The surface this antibody covers is a spread of loops and short helices, with a strongly basic loop, a polar threonine-rich turn and an aromatic patch near the C-terminus. It belongs to a flavin reductase-like domain-containing protein from Alphaproteobacteria.

Here is the target: MLQKQEYDVLHDTVSTFDERQVADALKTAMRQLASGVAVISTDQGGAWHGMTATSVISLSMDPPSVLVCINRTATIHGPLMEAGAFCINFLSGTQEEVCTVFSSKSRRGERFADGLWKVGPSHLPYHPLAVANIFCAVDQVHEYGTHSVVLSRVRHVTEGMSEKRSPMIYLDGRFIQP

And here is the starting Fv: VH: QVQLQQSGAELVRPGTSVKISCKASGYDFSFFAMGWVKQRPGHGLEWIGDIVPFNDYTNYNEKFKGKATLTADTSSSTAYMQLSSLTSEDSAVYFCATNIDDDDYWGQGTTLTVSS VL: DIQMTQSSSSFSVSLGDRTTITCKASEDIKNKLAWFQQKPGNAPRLLISGATVLGTGVPSRFSGSGSGKDYTLSITSLQTEDVATYYCQQDYSRPLTFGGGTKLEIK

Structure prediction before any mutation:
Amino acid sequence: MLQKQEYDVLHDTVSTFDERQVADALKTAMRQLASGVAVISTDQGGAWHGMTATSVISLSMDPPSVLVCINRTATIHGPLMEAGAFCINFLSGTQEEVCTVFSSKSRRGERFADGLWKVGPSHLPYHPLAVANIFCAVDQVHEYGTHSVVLSRVRHVTEGMSEKRSPMIYLDGRFIQP
Amino acid sequence: QVQLQQSGAELVRPGTSVKISCKASGYDFSFFAMGWVKQRPGHGLEWIGDIVPFNDYTNYNEKFKGKATLTADTSSSTAYMQLSSLTSEDSAVYFCATNIDDDDYWGQGTTLTVSS
Amino acid sequence: DIQMTQSSSSFSVSLGDRTTITCKASEDIKNKLAWFQQKPGNAPRLLISGATVLGTGVPSRFSGSGSGKDYTLSITSLQTEDVATYYCQQDYSRPLTFGGGTKLEIK
Repeated sequence: MLQKQEYDVLHDTVSTFDERQVADALKTAMRQLASGVAVISTDQGGAWHGMTATSVISLSMDPPSVLVCINRTATIHGPLMEAGAFCINFLSGTQEEVCTVFSSKSRRGERFADGLWKVGPSHLPYHPLAVANIFCAVDQVHEYGTHSVVLSRVRHVTEGMSEKRSPMIYLDGRFIQP
Repeated sequence: QVQLQQSGAELVRPGTSVKISCKASGYDFSFFAMGWVKQRPGHGLEWIGDIVPFNDYTNYNEKFKGKATLTADTSSSTAYMQLSSLTSEDSAVYFCATNIDDDDYWGQGTTLTVSS
Repeated sequence: DIQMTQSSSSFSVSLGDRTTITCKASEDIKNKLAWFQQKPGNAPRLLISGATVLGTGVPSRFSGSGSGKDYTLSITSLQTEDVATYYCQQDYSRPLTFGGGTKLEIK
């Protein structure tokens, strides 16, 4: 008895919410979740691709796995799926230039041109000055809304050669140093 | 749901300055460069420059150095372009645009008329 | 600066026809090419990024191809809402540059 009535009341309440208002509230709330900043990198056919990301989540340690969300409009999406592999480069607080380049449409030709990107496992480009480099093999891909949810097995992890191991942190619309 | 809302049309005299605003919503404003584009009939589309709001790193098309000044206010999620020493050549529609996950989002445009 | 050339300033085409619009860069832009659609009174709308990747909500009758310096936008089964001016843009190096535009009209 009580569960059905409770569901009906809750269902009516949810149906009156404006999805745009909920989305705005969610974005505001999510600004309070501190995130590391990463560059996701991949190699497909000898061409290097990358994008900035703050949506990297450790999924499990058995098996060692991560989850990333990639918009299907991102030009890395196709190459990453075809390669079946990618590297997550967690940026250090000293890598503001790397973040700036990957955040700028006008600098697409400069993204891998700092002379420091190296070829790692599975031919994946990685940045040795990152706090950490996580080498992933795509395991499962699920479509949701505008994004692909990519579940991946971690094959190898390196600690970067950054002189300063403090991560680049994004919080409340700003980059901060811990 | 990404939206870029620009300030309204401007009618101004030669030799003055104007500041056009672009208010962003629906995404992490600080994280993505905001670009500015000029459009005149017969001259096509011209990229003026861009700014990365989290560190104010700016790039200008050489043609617009000294003419345009780009700024960003992360607390209000608003980008600005100031145009100085206006001439009739500055009469145009000006757009702001940002690129998120390789998709473009454009403001509605701001018409600037420079008339004596 | 990288110059972008669209050789045709306008085409007249019939509804339902296939048409192509070409764009040539003055140097290799490594597929860093976008296509835009613009209707009078509106901002440009992204159709294609990275030479081949469709933007959000873009109908599949649009496609992009090419490499190096030479790029093509194809529209199959032309619809009335496709009447517009089409611009290419390179986003390989600063400054970003646009082609001169190609206007599609209905016969």

Every structure is computed, and every verdict on binding comes from a prediction of the interface, with nothing measured. Antibody residues carry HC or LC, for heavy or light chain, and are numbered sequentially along each; untagged residues are the target's. Each design is compared with the parent sequence, the best so far.

We begin with HC F31S/F54V and LC R94H. HC Phe31 nestles among Val37, Thr52, Thr54, Tyr170 and Phe175, HC Phe54 rests on Cys99, Thr100 and Phe175, and LC Arg94 pairs with Glu110. The design scores far below the parent sequence, with no reliable placement on the target. Shrinking two hydrophobic side chains while removing a salt bridge is probably too much at once.

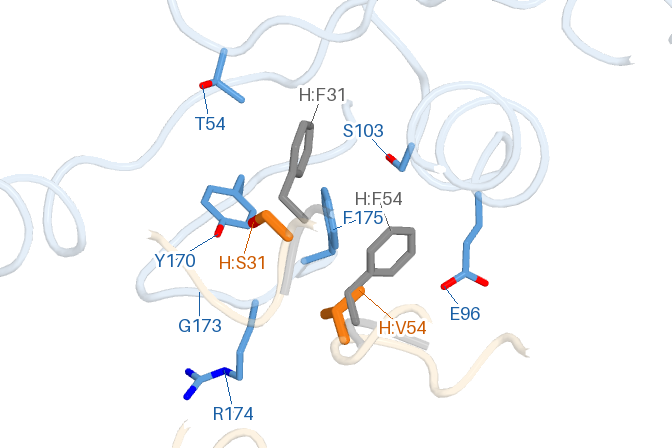
HC F31S/F54V overlaid on the parent's pose near Thr54, Tyr170 and Phe175, with old side chains gray, new ones orange and target residues blue. Each close-up shows one of several predicted models, with close polar atoms joined by dashes; only those that persist from model to model count as bonds in the text.

Now take HC S30G/F31L/V52L. HC Ser30 hydrogen-bonds to the Gly173 backbone, HC Phe31 sits as before, and HC Val52 only grazes Thr100 and Ser104. This scores above the parent sequence and replaces it. HC Gly30 gives up that bond, HC Leu31 keeps Thr54 and Tyr170, and HC Leu52 reaches Thr100 and Ser103. HC Phe54 also gains Tyr170 and Arg174, so the two loops may simply fit better together.

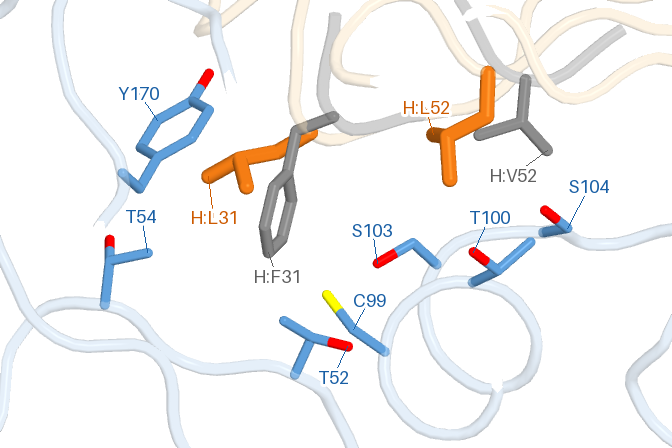
HC F31L/V52L beside Thr54, Thr100, Ser103 and Tyr170.

Next comes HC L31T/F32M/F54Y. HC Leu31 lies against Thr54 and Tyr170, HC Phe32 brushes Ser103, and HC Phe54 touches Cys99, Tyr170, Arg174 and Phe175. The design scores about level, and the parent sequence stays. HC Thr31 now meets Tyr170, Arg174 and Phe175, HC Tyr54 keeps only Phe175, and HC Met32 remains marginal. The packing seems to be redistributed without net gain.

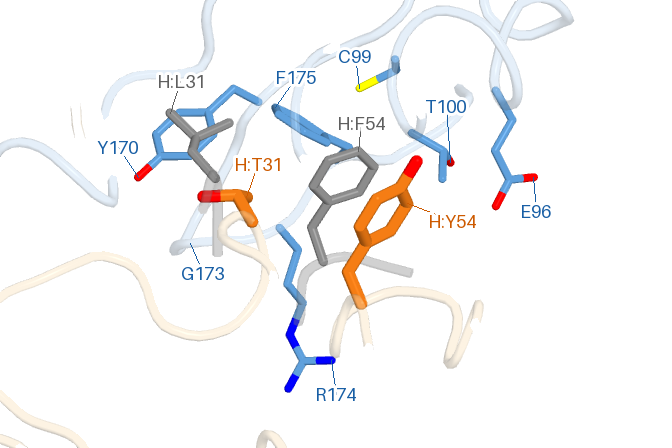
HC L31T/F54Y near Tyr170, Arg174 and Phe175.

Consider HC N59R/D101P with LC Y92W. HC Asn59 skims Ser106 and Arg107, HC Asp101 bonds to Asn71 and, through its backbone, to Thr73 and Ala74, and LC Tyr92 contacts Gly109. These edits score far below the parent sequence, leaving the pose uncertain. Proline has no backbone NH to donate and no carboxylate, while the new arginine would face a basic loop; either could be responsible.

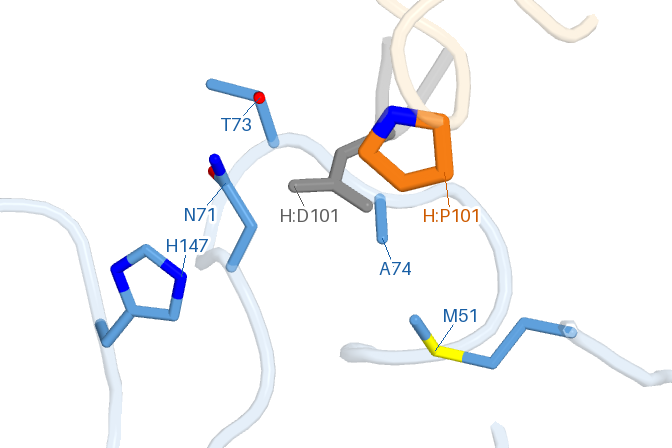
HC D101P beside Asn71, Thr73 and Ala74.

We turn to HC N55D/Y57F with LC L96T. HC Asn55 hydrogen-bonds to Glu96 and Thr100, HC Tyr57 leans on Thr100 and bonds to Arg107, and LC Leu96 lies against Lys105 and Ser106. The result scores far below the parent sequence, and no trustworthy complex emerges. An aspartate would likely repel Glu96, and phenylalanine lacks the hydroxyl to offer Arg107.

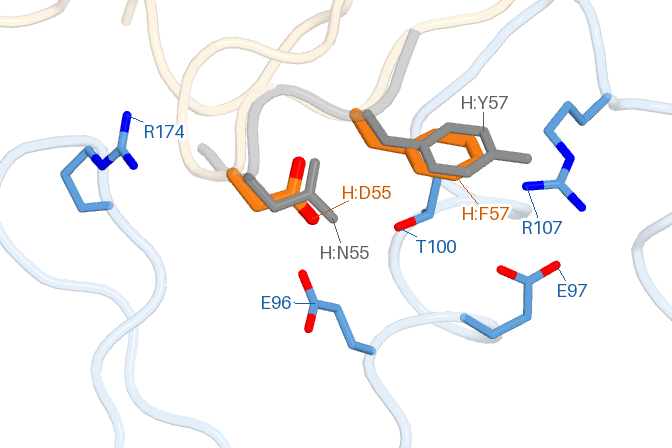
HC N55D/Y57F overlaid on the parent's pose near Glu96, Thr100 and Arg107.

Another design combines HC A33S with LC Y92A/P95T. HC Ala33 pairs its backbone with Ser103 and touches Ser104, LC Tyr92 packs and bonds at Gly109, and LC Pro95 has no lasting contact. Scoring above the parent sequence, it is carried forward. HC Ser33 adds a hydrogen bond to the Lys105 backbone, and HC Asn59 gains one to Ser106, while LC Ala92 hardly reaches Gly109 and LC Thr95 stays clear. Extra bonding along this loop plausibly helps, though no edit is isolated.

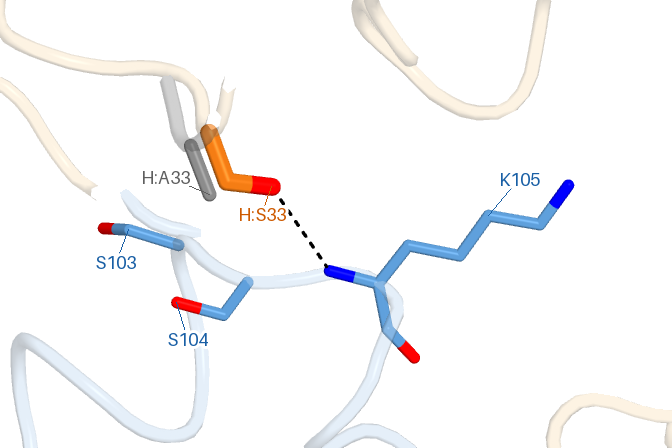
HC A33S beside Ser103, Ser104 and Lys105.

What about HC D50G/Y57K with LC D91S? HC Asp50 bonds to Ser106, HC Tyr57 touches Thr100 and Arg107, and LC Asp91 forms a salt bridge with Arg108. The design scores far below the parent sequence and cannot be placed with confidence. Removing two acids and adding a lysine probably spoils the charge match with the basic loop.

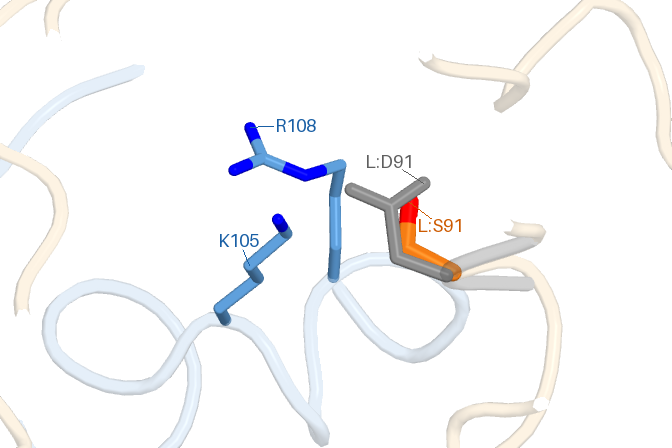
LC D91S overlaid on the parent's pose near Lys105 and Arg108.

Now we pair HC D103E with LC R94Y. HC Asp103 just brushes Thr73, while LC Arg94 bridges to Glu110 but sits near the like charge of Arg107. This pair scores below the parent sequence. HC Glu103 settles against Thr73, LC Tyr94 hydrogen-bonds to Glu110, and LC Lys32 loses Arg108. The salt bridge may be worth more than relief from the repulsion, although the heavy-chain edit could also contribute.

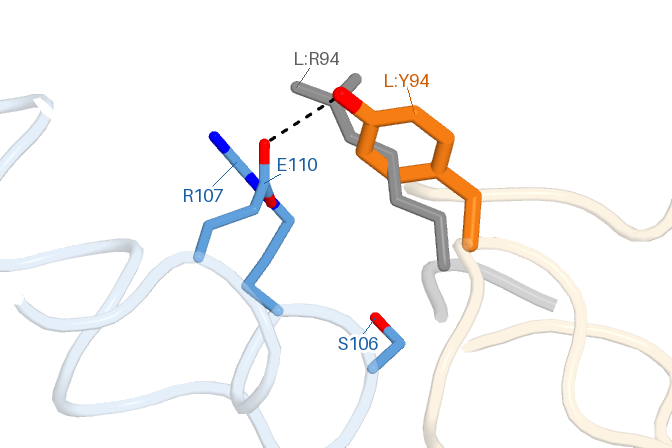
LC R94Y beside Ser106, Arg107 and Glu110.

Then there is HC N55R with LC Q89D/R94W. HC Asn55 bonds to Glu96 and Thr100, LC Gln89 bonds to Lys105, and LC Arg94 holds Glu110. The combination scores far below the parent sequence, without a dependable pose. Arginine toward Glu96 and aspartate toward Lys105 look complementary, but may fit worse than the amides they replace, and tryptophan cannot keep the salt bridge.

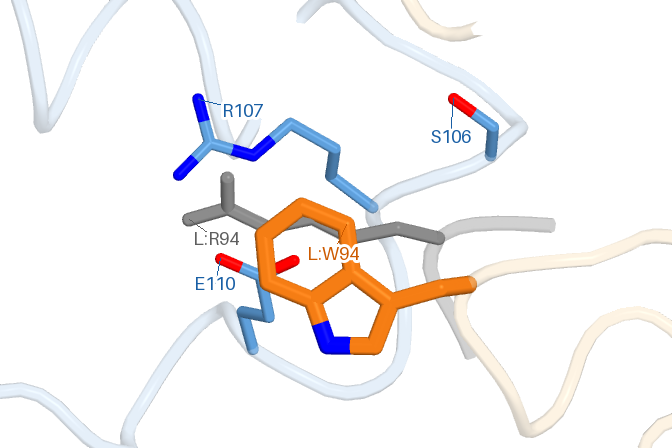
LC R94W near Ser106, Arg107 and Glu110.

Look at HC D28F/S33Q/D50Y. HC Asp28 bonds to Tyr170, HC Ser33 engages Ser103 through Lys105, and HC Asp50 bonds to Ser106. It scores roughly even with the parent sequence, which we keep. HC Phe28 moves to Lys27 and Met30, HC Gln33 keeps a bond to the Lys105 backbone, and HC Tyr50 bonds to Ser104. These contacts apparently offset losses nearby, including HC Trp47 on Ser106.

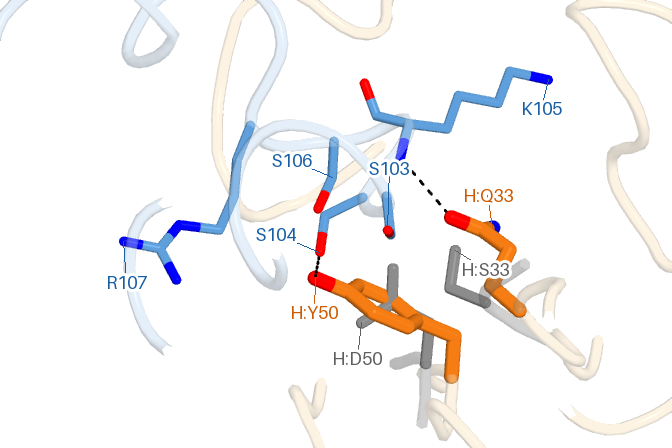
HC S33Q/D50Y along the stretch from Ser103 to Arg107.

HC D103E returns, this time with LC L96Y. HC Asp103 is at the edge of Thr73, and LC Leu96 rests on Lys105 and Ser106. Together they score far below the parent sequence. HC Glu103 again meets Thr73, and LC Tyr96 bonds to the Lys105 and Ser106 backbone, but HC Trp47 loses Ser106 and LC Lys32 loses Arg108 and Gly109. The larger ring may displace the loop, so new hydrogen bonds need not mean a better fit.

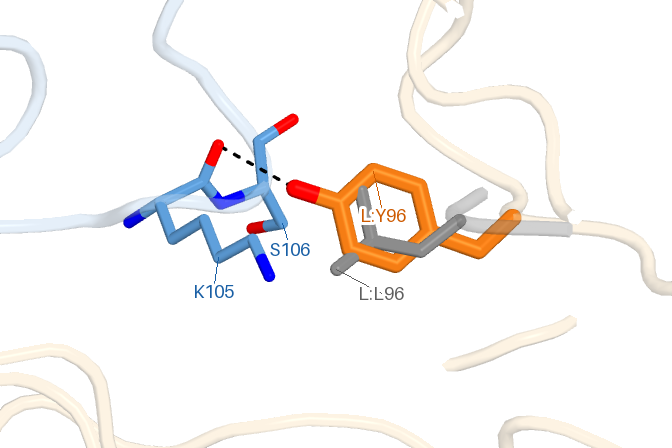
LC L96Y beside Lys105 and Ser106.

Take HC D102H with LC D91E. Both aspartates form salt bridges with Arg108, and HC Asp102 also bonds to the side chain and backbone of Thr75. The design scores far below the parent sequence. LC Glu91 bridges to both Lys105 and Arg108, but HC His102 loses the Thr75 bonds and the salt bridge, and HC Asp101 loses its backbone bonds to Thr73 and Ala74. Disruption of that network is the likely cost.

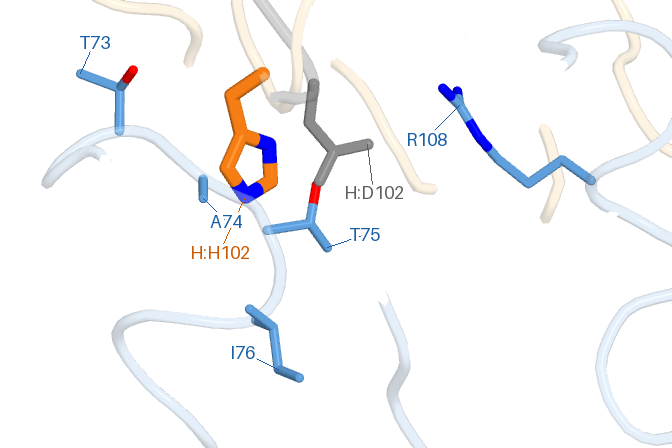
HC D102H near Thr73, Ala74, Thr75 and Arg108.

Next is HC D56G/N99D with LC K32L. HC Asp56 pairs with Arg174, HC Asn99 touches Lys105 and bonds to Arg108, and LC Lys32 lies along Arg108 and Gly109. This scores about the same as the parent sequence, which remains in place. HC Asp99 gains a salt bridge to Arg108, HC Gly56 gives up the one to Arg174, and LC Leu32 keeps only Arg108. The trade perhaps cancels out.

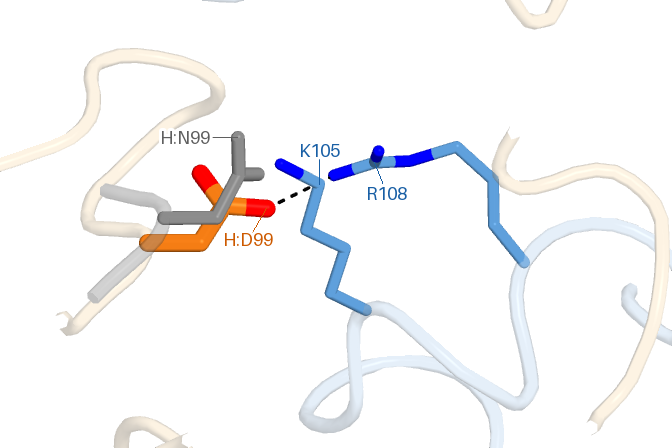
HC N99D beside Lys105 and Arg108.

Now consider HC F54L/D104E. HC Phe54 contacts Cys99, Tyr170, Arg174 and Phe175, and HC Asp104 forms a salt bridge with Lys105. The design scores above the parent sequence and takes its place. HC Leu54 keeps Tyr170, Arg174 and a backbone bond to Phe175, while HC Glu104 keeps the bridge. Neither side chain gains a partner, so the contacts do not explain the improvement.

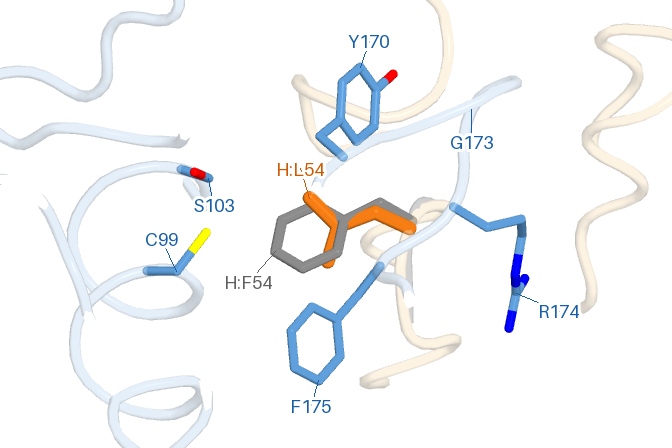
HC F54L near Cys99, Tyr170, Arg174 and Phe175.

That design is the best overall and scores far above the start, with a confidently predicted interface. It carries HC S30G/F31L/A33S/V52L/F54L/D104E and LC Y92A/P95T.

Its sequence is: VH: QVQLQQSGAELVRPGTSVKISCKASGYDFGLFSMGWVKQRPGHGLEWIGDILPLNDYTNYNEKFKGKATLTADTSSSTAYMQLSSLTSEDSAVYFCATNIDDDEYWGQGTTLTVSS VL: DIQMTQSSSSFSVSLGDRTTITCKASEDIKNKLAWFQQKPGNAPRLLISGATVLGTGVPSRFSGSGSGKDYTLSITSLQTEDVATYYCQQDASRTLTFGGGTKLEIK

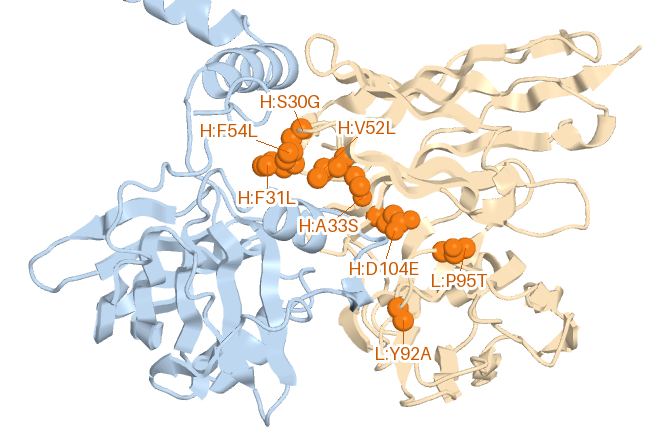
The whole final complex, with the target pale blue, the binder pale orange and side chains that differ from the start as orange spheres.

So what does this target want? Since the edits come in groups, advice on single positions is inference. The predictions favor acids facing the basic loop: HC Asp102 and LC Asp91 at Arg108, and HC Glu104 at Lys105. HC Asp101 and HC Asp102 also hold the Thr73 to Thr75 turn, and LC Arg94 answers Glu110. They favor neutral hydrogen-bonding groups at HC Ser33, HC Asn55, HC Tyr57 and LC Gln89. Against Tyr170 and Thr100, they favor medium-sized hydrophobic side chains, with leucines at HC 31, 52 and 54. HC 28, 50 and 56 appear more negotiable.

The predictions disfavor designs that shrink HC 31 and 54 together to serine and valine, put proline at HC 101 or a charge at HC 55, swap LC Leu96 for tyrosine or threonine, or give up the salt bridges of HC Asp102, LC Asp91 or LC Arg94.